Side-chain swaps in a minibinder against a calponin-homology domain

The target is a calponin-homology (CH) domain-containing protein from Protostomia.

Target sequence: QNVNVTNFSSSWNDGMAFCAIVHHFLPNSFDYTSLDPQNTRHNFTLAFDIAEKQASIPRLLDVEDMVMMKNPDWKCVFMYVESMYRAFMINKTHQLVSTSPPPSSSSSS

Starting binder sequence: PFNPKDLSPKERIDHQIAIIFEPVPFGMELLAMGVSDDQREKLINLGFAIANRIPPEEFKNPAGVMERLLKEARKRLAQ

Computed backbone of the complex, before any changes:
């Protein structure tokens, strides 16, 4: 599923861009190929939940507000995407939480 | 010249993530410069347009992309 982001408003109204960012940095957290762009509430809920729980990204956007808005306020979206940028690109908090340790010591004897 | 249709699906997603994340620090710098909210939105959208034309390999130097965005912003603000 490709996204085409050209702004911080209407490009984000179906939640797919949020999911694409989260999946890019956390590819094992959910099945991106199963998403439906028309199921916007699910898309927002999934992205915001995983971002919070696995990357410590604060929930600055409310799912119900996003579902109700046809053209989200660009400043609100910008602020949330800035928090994603800080978490994923600068602080890399997703690597501290979601990275599986390599358990593969095969010699237990 | 760069053609996005030549990218694999994964490469397109990687490129889109890079395009999204350059306007973020660019927008924060515009705020620090005291640019009004209305002009900041217009310049950010211009930033997306510029970033969409930049080949994926140039995003390996994000400071260079940022400098290019800021140069265009300063030019527009000087009018």
């Amino acid at each position: 599923q490709n996204v085409n982001v050209t702004n911080f408003s209407s490009s984000w109204n179906d939640g797919m861009a949020f999911c694409a960012i989260v999946h890019h940095f956390l590819p094992n957290s959910f099945d991106y190929t199963s998403l439906d762009p028309q199921n916007t509430r699910h898309n927002f809920t999934l992205a915001f939940d995983i971002a919070e729980k696995q990357a410590s990204i604060p929930r600055l956007l409310d799912v119900e507000d996003m579902v109700m808005m046809k053209n989200p306020d660009w400043k609100c979206v910008f602020m949330y995407v800035e928090s994603m940028y800080r978490a994923f690109m600068i602080n890399k908090t997703h690597q501290l939480v979601s990275t599986s340790p390599p358990p593969s010591s095969s010699s237990s004897s | 010249p760069f053609n996005p249709k030549d990218l694999s699906p994964k490469e397109r997603i990687d490129h889109q993530i890079a395009i999204i994340f350059e306007p973020v620090p660019f927008g924060m710098e515009l705020l620090a410069m005291g640019v009004s909210d209305d002009q900041r939105e217009k310049l950010i959208n211009l930033g997306f347009a510029i970033a969409n034309r930049i080949p994926p390999e140039e995003f390996k130097n994000p400071a260079g992309v940022m400098e290019r965005l800021l140069k265009e912003a300063r030019k527009r603000l000087a009018q």

Every structure and every statement about binding here comes from computation rather than measurement.

The binder with M28R/E67R should bind the target more avidly than the starting design. In the binder's first helix, Arg28 keeps the contacts that Met28 makes with target Phe78 and Glu82 and adds a salt bridge to Glu82. Position 67, in the fourth helix, has no steady contact before or after. The salt bridge is the likelier cause, though neither swap is tested alone. This variant becomes the parent sequence, the best design so far, on which further swaps are made.

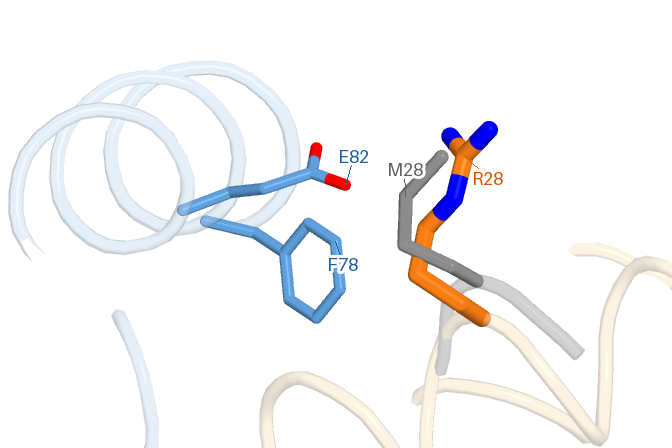
M28R is shown with target Phe78 and Glu82, with the old side chain in gray, the new one in orange and target residues in blue. Dashes in these pictures mark polar contacts in a single prediction; the discussion ignores those that don't recur across predictions.

For P23G, the predicted change in affinity is a large improvement over the parent sequence. Pro23, in the first helix, rests against target Phe8, whereas glycine only grazes Phe8 and Phe78. Binder Ile13 trades target His24 for Val3 and Ala20, and Gln16 gains Asn4, while Ile17 loses Phe25 and Phe21 loses Val81. Removing the rigid proline ring may let the helix settle more favorably. Gly23 joins the parent sequence.

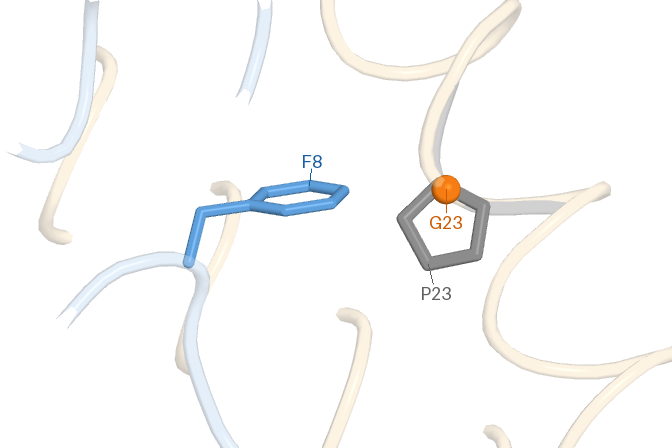
P23G is shown beside target Phe8.

The computed verdict on the D37N/E41D variant is strongly detrimental. In the binder's second helix, Asp37 forms a salt bridge with target Lys75 and Glu41 lies against Trp74. Neither the neutral Asn37 nor the shorter Asp41 holds a steady contact, and binder Ile44 also loses Trp74. Lost charge and lost reach are both plausible causes.

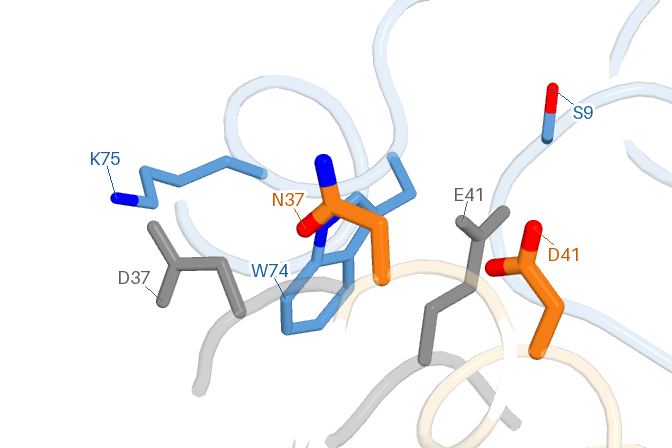
D37N/E41D is shown with target Ser9, Trp74 and Lys75.

The Q16H/D37F variant is predicted to be a much looser binder than the parent sequence. Gln16, in the first helix, touches target Val3 and Asn4 and hydrogen-bonds to the backbone of Val5. Histidine keeps these interactions and adds a bond to the Val3 backbone. Phe37 lies against target Trp74 and Lys75 but cannot form the salt bridge, which may outweigh the added contacts.

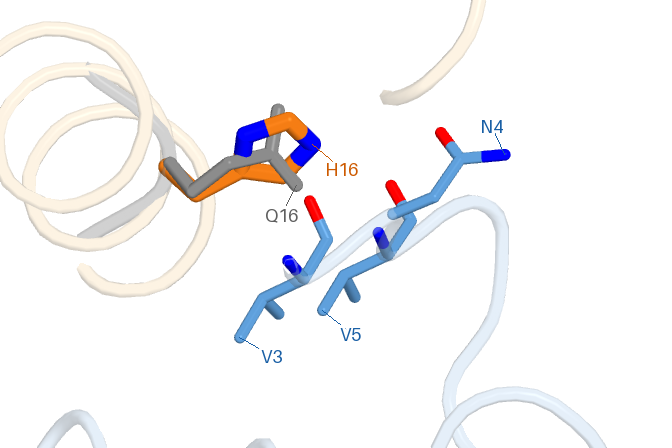
Q16H is shown with target Val3, Asn4 and Val5.

With R40Y/E41Y, modelled binding is greatly diminished. Both original second-helix residues touch target Trp74. Tyr40 still does, but Tyr41 has no steady partner, while binder Ile44 loses Trp74 and Asn45 loses Asn7. The stiff rings may fit here less readily than flexible, charged chains.

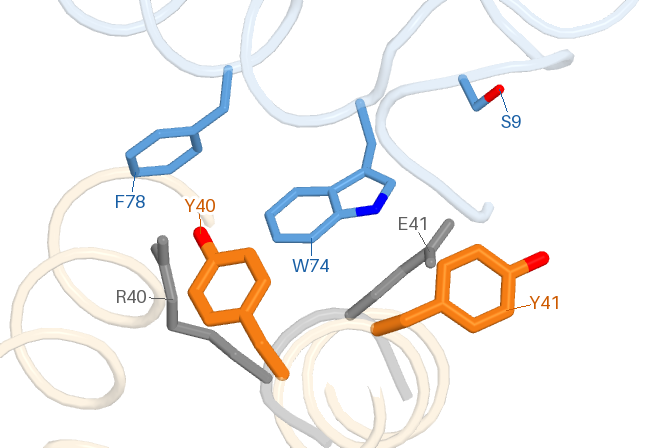
R40Y/E41Y is shown with target Ser9, Trp74 and Phe78.

The binder with Q16I/G27Y should bind far less avidly than the parent sequence. Ile16 touches target Val3 and Val5, but its side chain cannot hydrogen-bond to the Val5 backbone. Further along the first helix, Gly27 only brushes target Phe78, whereas tyrosine meets both Phe78 and Trp74. Binder Val24 shifts from Val81 to Phe78. The missing hydrogen bond, crowding at position 27, or both could be responsible.

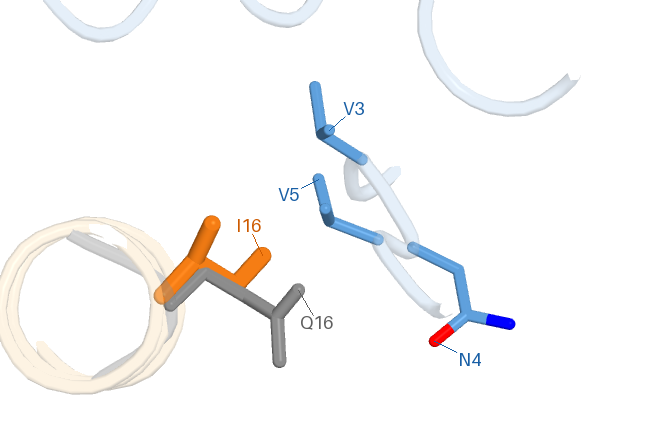
Q16I is shown with target Val3, Asn4 and Val5.

For F21W, predicted affinity shows no real departure from the parent sequence. Binder Phe21, in the first helix, occupies a hydrophobic patch formed by target Ile21, Phe25, Tyr85 and Met89. Tryptophan exchanges Met89 for Met84 and Phe88 and keeps the rest. The patch seems to accept a larger ring without rewarding it, and Phe21 stays.

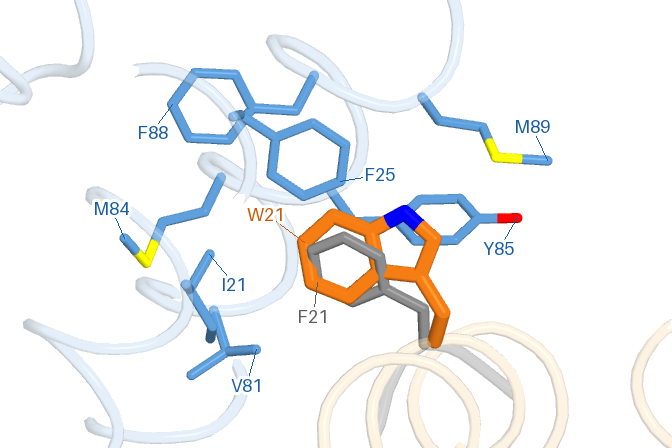
F21W is shown with target Ile21, Phe25, Met84, Tyr85, Phe88 and Met89.

The D37E variant is judged inconsequential for predicted binding. Glutamate preserves the salt bridge to target Lys75, and its longer chain also nestles against that lysine. Together with the asparagine and phenylalanine variants, this suggests that charge matters more than length here. Asp37 is retained.

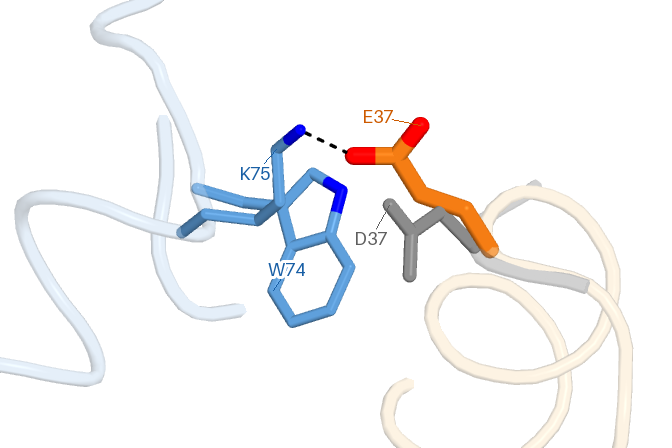
D37E is shown with target Trp74 and Lys75.

The I20T/N45D variant is expected to be about as tight a binder as the parent sequence. Ile20, in the first helix, touches target Val5, Trp12 and Ile21, while the smaller, more polar threonine reaches only Trp12. In the second helix, Asp45 meets target Asn7 just as asparagine does. Binder Phe21 gains Met84, perhaps offsetting the lost packing. Neither swap is kept.

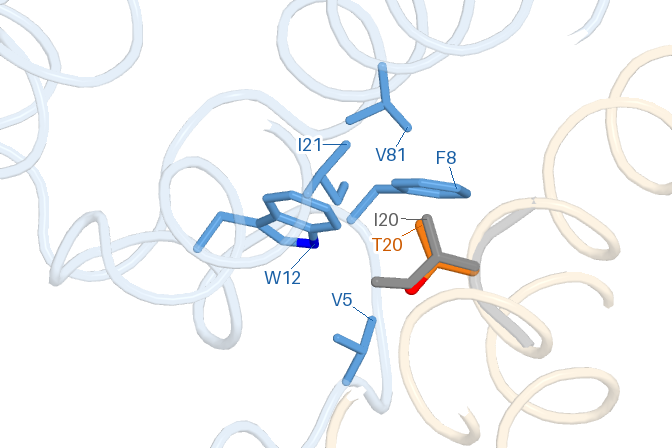
I20T is shown with target Val5, Phe8, Trp12, Ile21 and Val81.

When R40Y is examined alone, computed binding is diminished. Tyrosine touches target Trp74 as arginine does, but binder Ile44 again loses that residue. A flexible cation may suit the electron-rich indole ring better, or tyrosine may obstruct its neighbor. The decline is milder than with R40Y/E41Y, implying that E41Y adds a cost in that pairing.

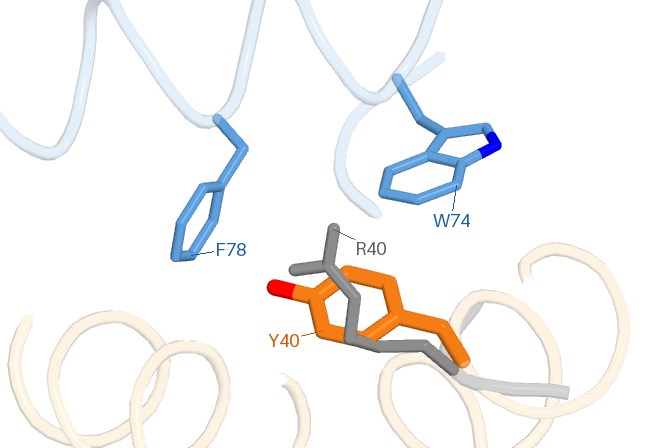
R40Y is shown with target Trp74 and Phe78.

The binder with Q16M/G27V should bind less avidly than the parent sequence. Met16 touches target Val3 and Val5 but gives up Asn4 and the backbone hydrogen bond. Val27 presses against target Phe78, and binder Val24 again moves from Val81 to Phe78. As with Q16I/G27Y, a polar bond is lost and a glycine site is filled, so the effects cannot be separated.

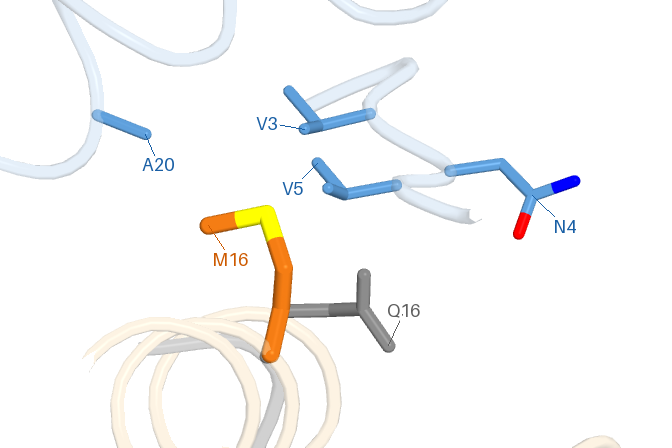
Q16M is shown with target Val3, Asn4, Val5 and Ala20.

For V24I/F48Y, predicted affinity stays level with the parent sequence. Binder Val24, in the first helix, meets target Val81, Glu82 and Tyr85, and isoleucine extends to Phe8 and Phe78 as well. In the second helix, Tyr48 lies along the target loop from Val5 to Phe8, just as phenylalanine does. These conservative swaps appear to preserve the fit, and neither is adopted.

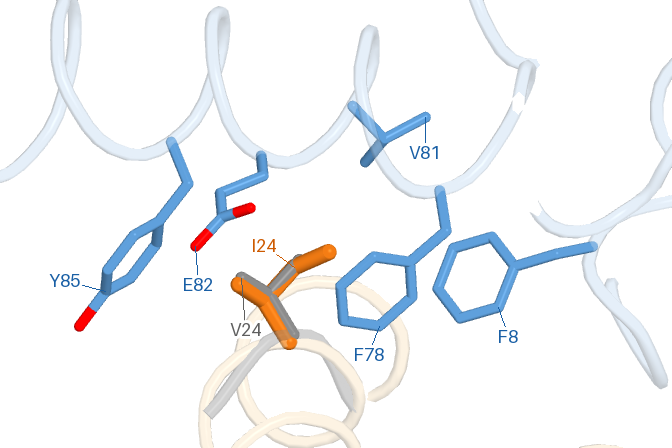
V24I is shown with target Phe8, Phe78, Val81, Glu82 and Tyr85.

The computed verdict on D14E/I44L is that it makes little difference. Asp14, in the first helix, hydrogen-bonds to target His24, whereas glutamate simply leans against it. Leu44 keeps isoleucine's contacts with target Phe8 and Trp74 and adds Phe78, while binder Phe21 gains Val81 and Met84. Extra packing may balance the lost bond, or neither may matter much. The parent sequence stands.

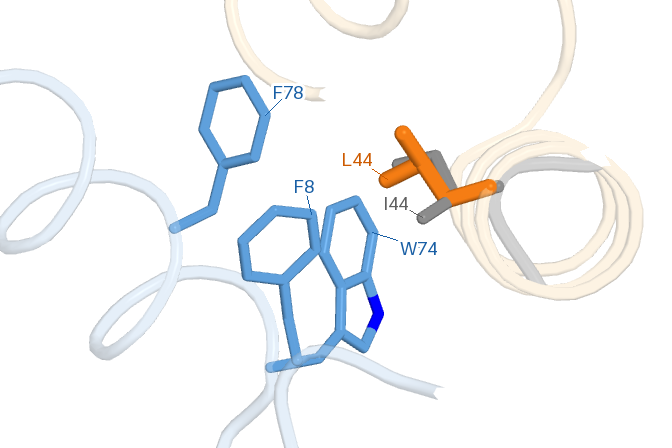
I44L is shown with target Phe8, Trp74 and Phe78.

The F21G/R40K variant is predicted to bind about as tightly as the parent sequence. Glycine vacates the hydrophobic patch, leaving only a faint contact with target Tyr85. Lys40 keeps a flexible cation against target Trp74, and binder Leu31 gains Trp74 and Phe78. Compensation is possible, but the contacts do not readily explain why the ring is so dispensable. Neither swap is carried forward.

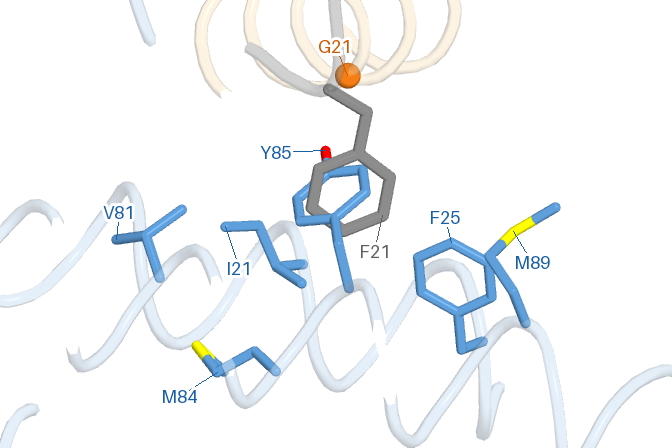
F21G is shown with target Ile21, Phe25, Val81, Met84, Tyr85 and Met89.

With F21P, modelled binding is sharply diminished. Proline retains only target Tyr85, while binder Asp14 loses its hydrogen bond to His24 and Ile17 takes over Ala20 from Ile13. Because the glycine variant holds up, the missing ring is an unlikely sole cause. Proline, rigid and lacking a backbone amide hydrogen, probably distorts the first helix.

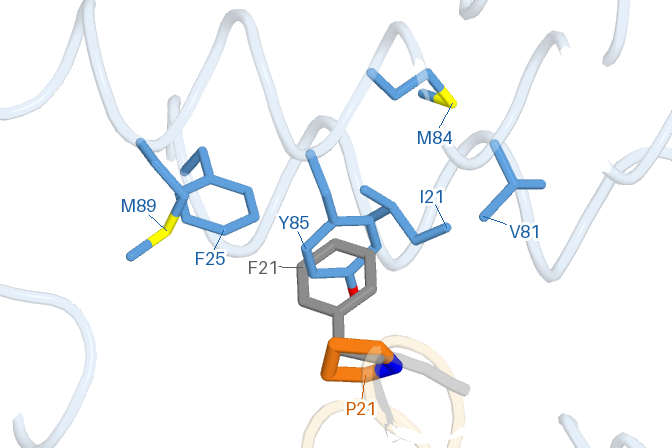
F21P is shown with target Ile21, Phe25, Val81, Met84, Tyr85 and Met89.

The binder with R40H/F48Y should bind less avidly than the parent sequence. His40 still touches target Trp74, and Tyr48 still covers Val5 through Phe8, so the contacts offer no explanation. Since F48Y is tolerated alongside V24I, suspicion falls on histidine, which is shorter than arginine and usually uncharged.

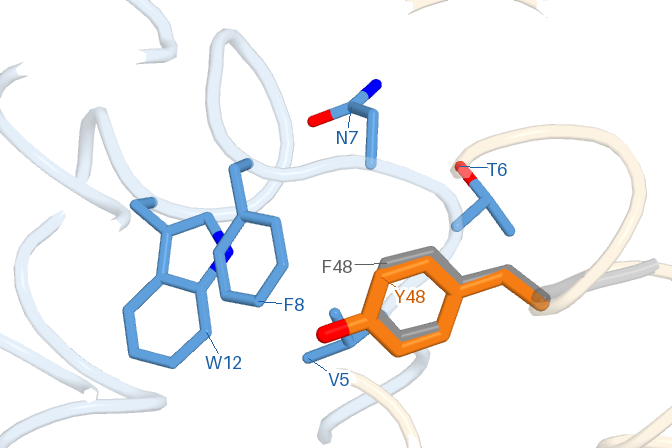
F48Y is shown with target Val5, Thr6, Asn7, Phe8 and Trp12.

For Q16H/F48L, predicted affinity declines steeply from the parent sequence. His16 hydrogen-bonds to the backbone of target Val3 instead of Val5. Leu48 keeps Thr6, Asn7 and Phe8 but no longer reaches Val5. Binder Asn52 also loses its bond to the Val5 backbone, and Ile13 loses Val3 and Ala20. The grip on the target's N-terminal loop seems to loosen, though neither swap can be singled out.

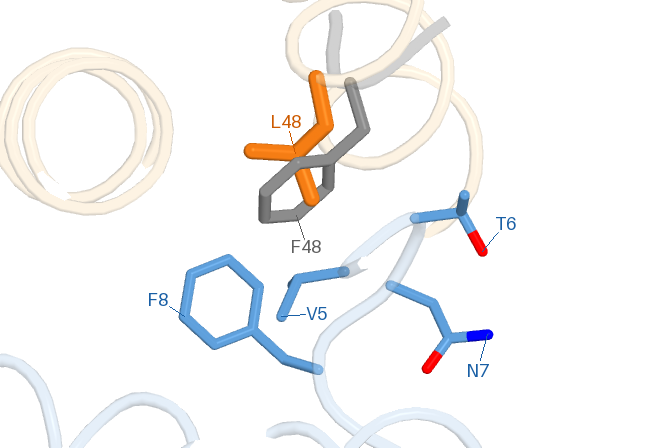
F48L is shown with target Val5, Thr6, Asn7 and Phe8.

The best design overall carries P23G/M28R/E67R. It is predicted to bind far better than the starting design, and its interface is modelled with confidence.

Final binder sequence: PFNPKDLSPKERIDHQIAIIFEGVPFGRELLAMGVSDDQREKLINLGFAIANRIPPEEFKNPAGVMRRLLKEARKRLAQ

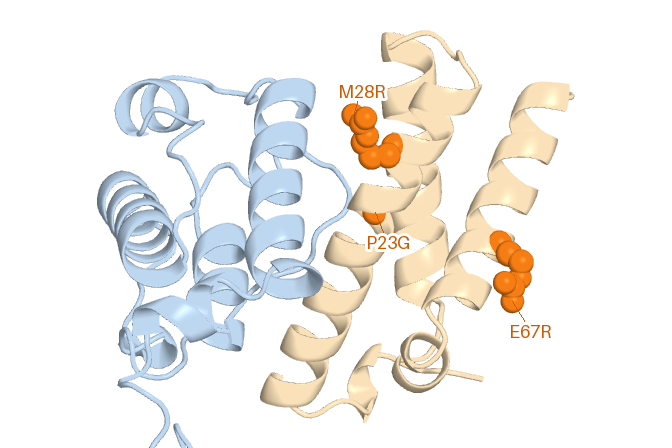
The final complex is shown with the target in pale blue, the binder in pale orange and the side chains that differ from the start as orange spheres.

Against this target, the predictions favor glycine over proline at binder position 23 and, less certainly, arginine at 28 to pair with target Glu82. They favor an acid at 37 for target Lys75, and a flexible cation at 40 with glutamate at 41 beside Trp74. Along the target's N-terminal loop, the favored arrangement has Gln16 and Asn52 hydrogen-bonding to the Val5 backbone and an aromatic ring at 48, although the evidence for 16 and 48 comes from paired swaps and 52 is never varied.

Aliphatic side chains at binder positions 13, 17, 20, 24 and 44 supply much of the remaining packing, with some latitude at 20, 24 and 44, and position 21 is more permissive than its contacts suggest. The predictions argue against proline at 21 and tyrosine or probably histidine at 40. More tentatively, they disfavor removing the charge at 37, replacing Gln16 or Glu41, enlarging Gly27 and giving up the ring at 48.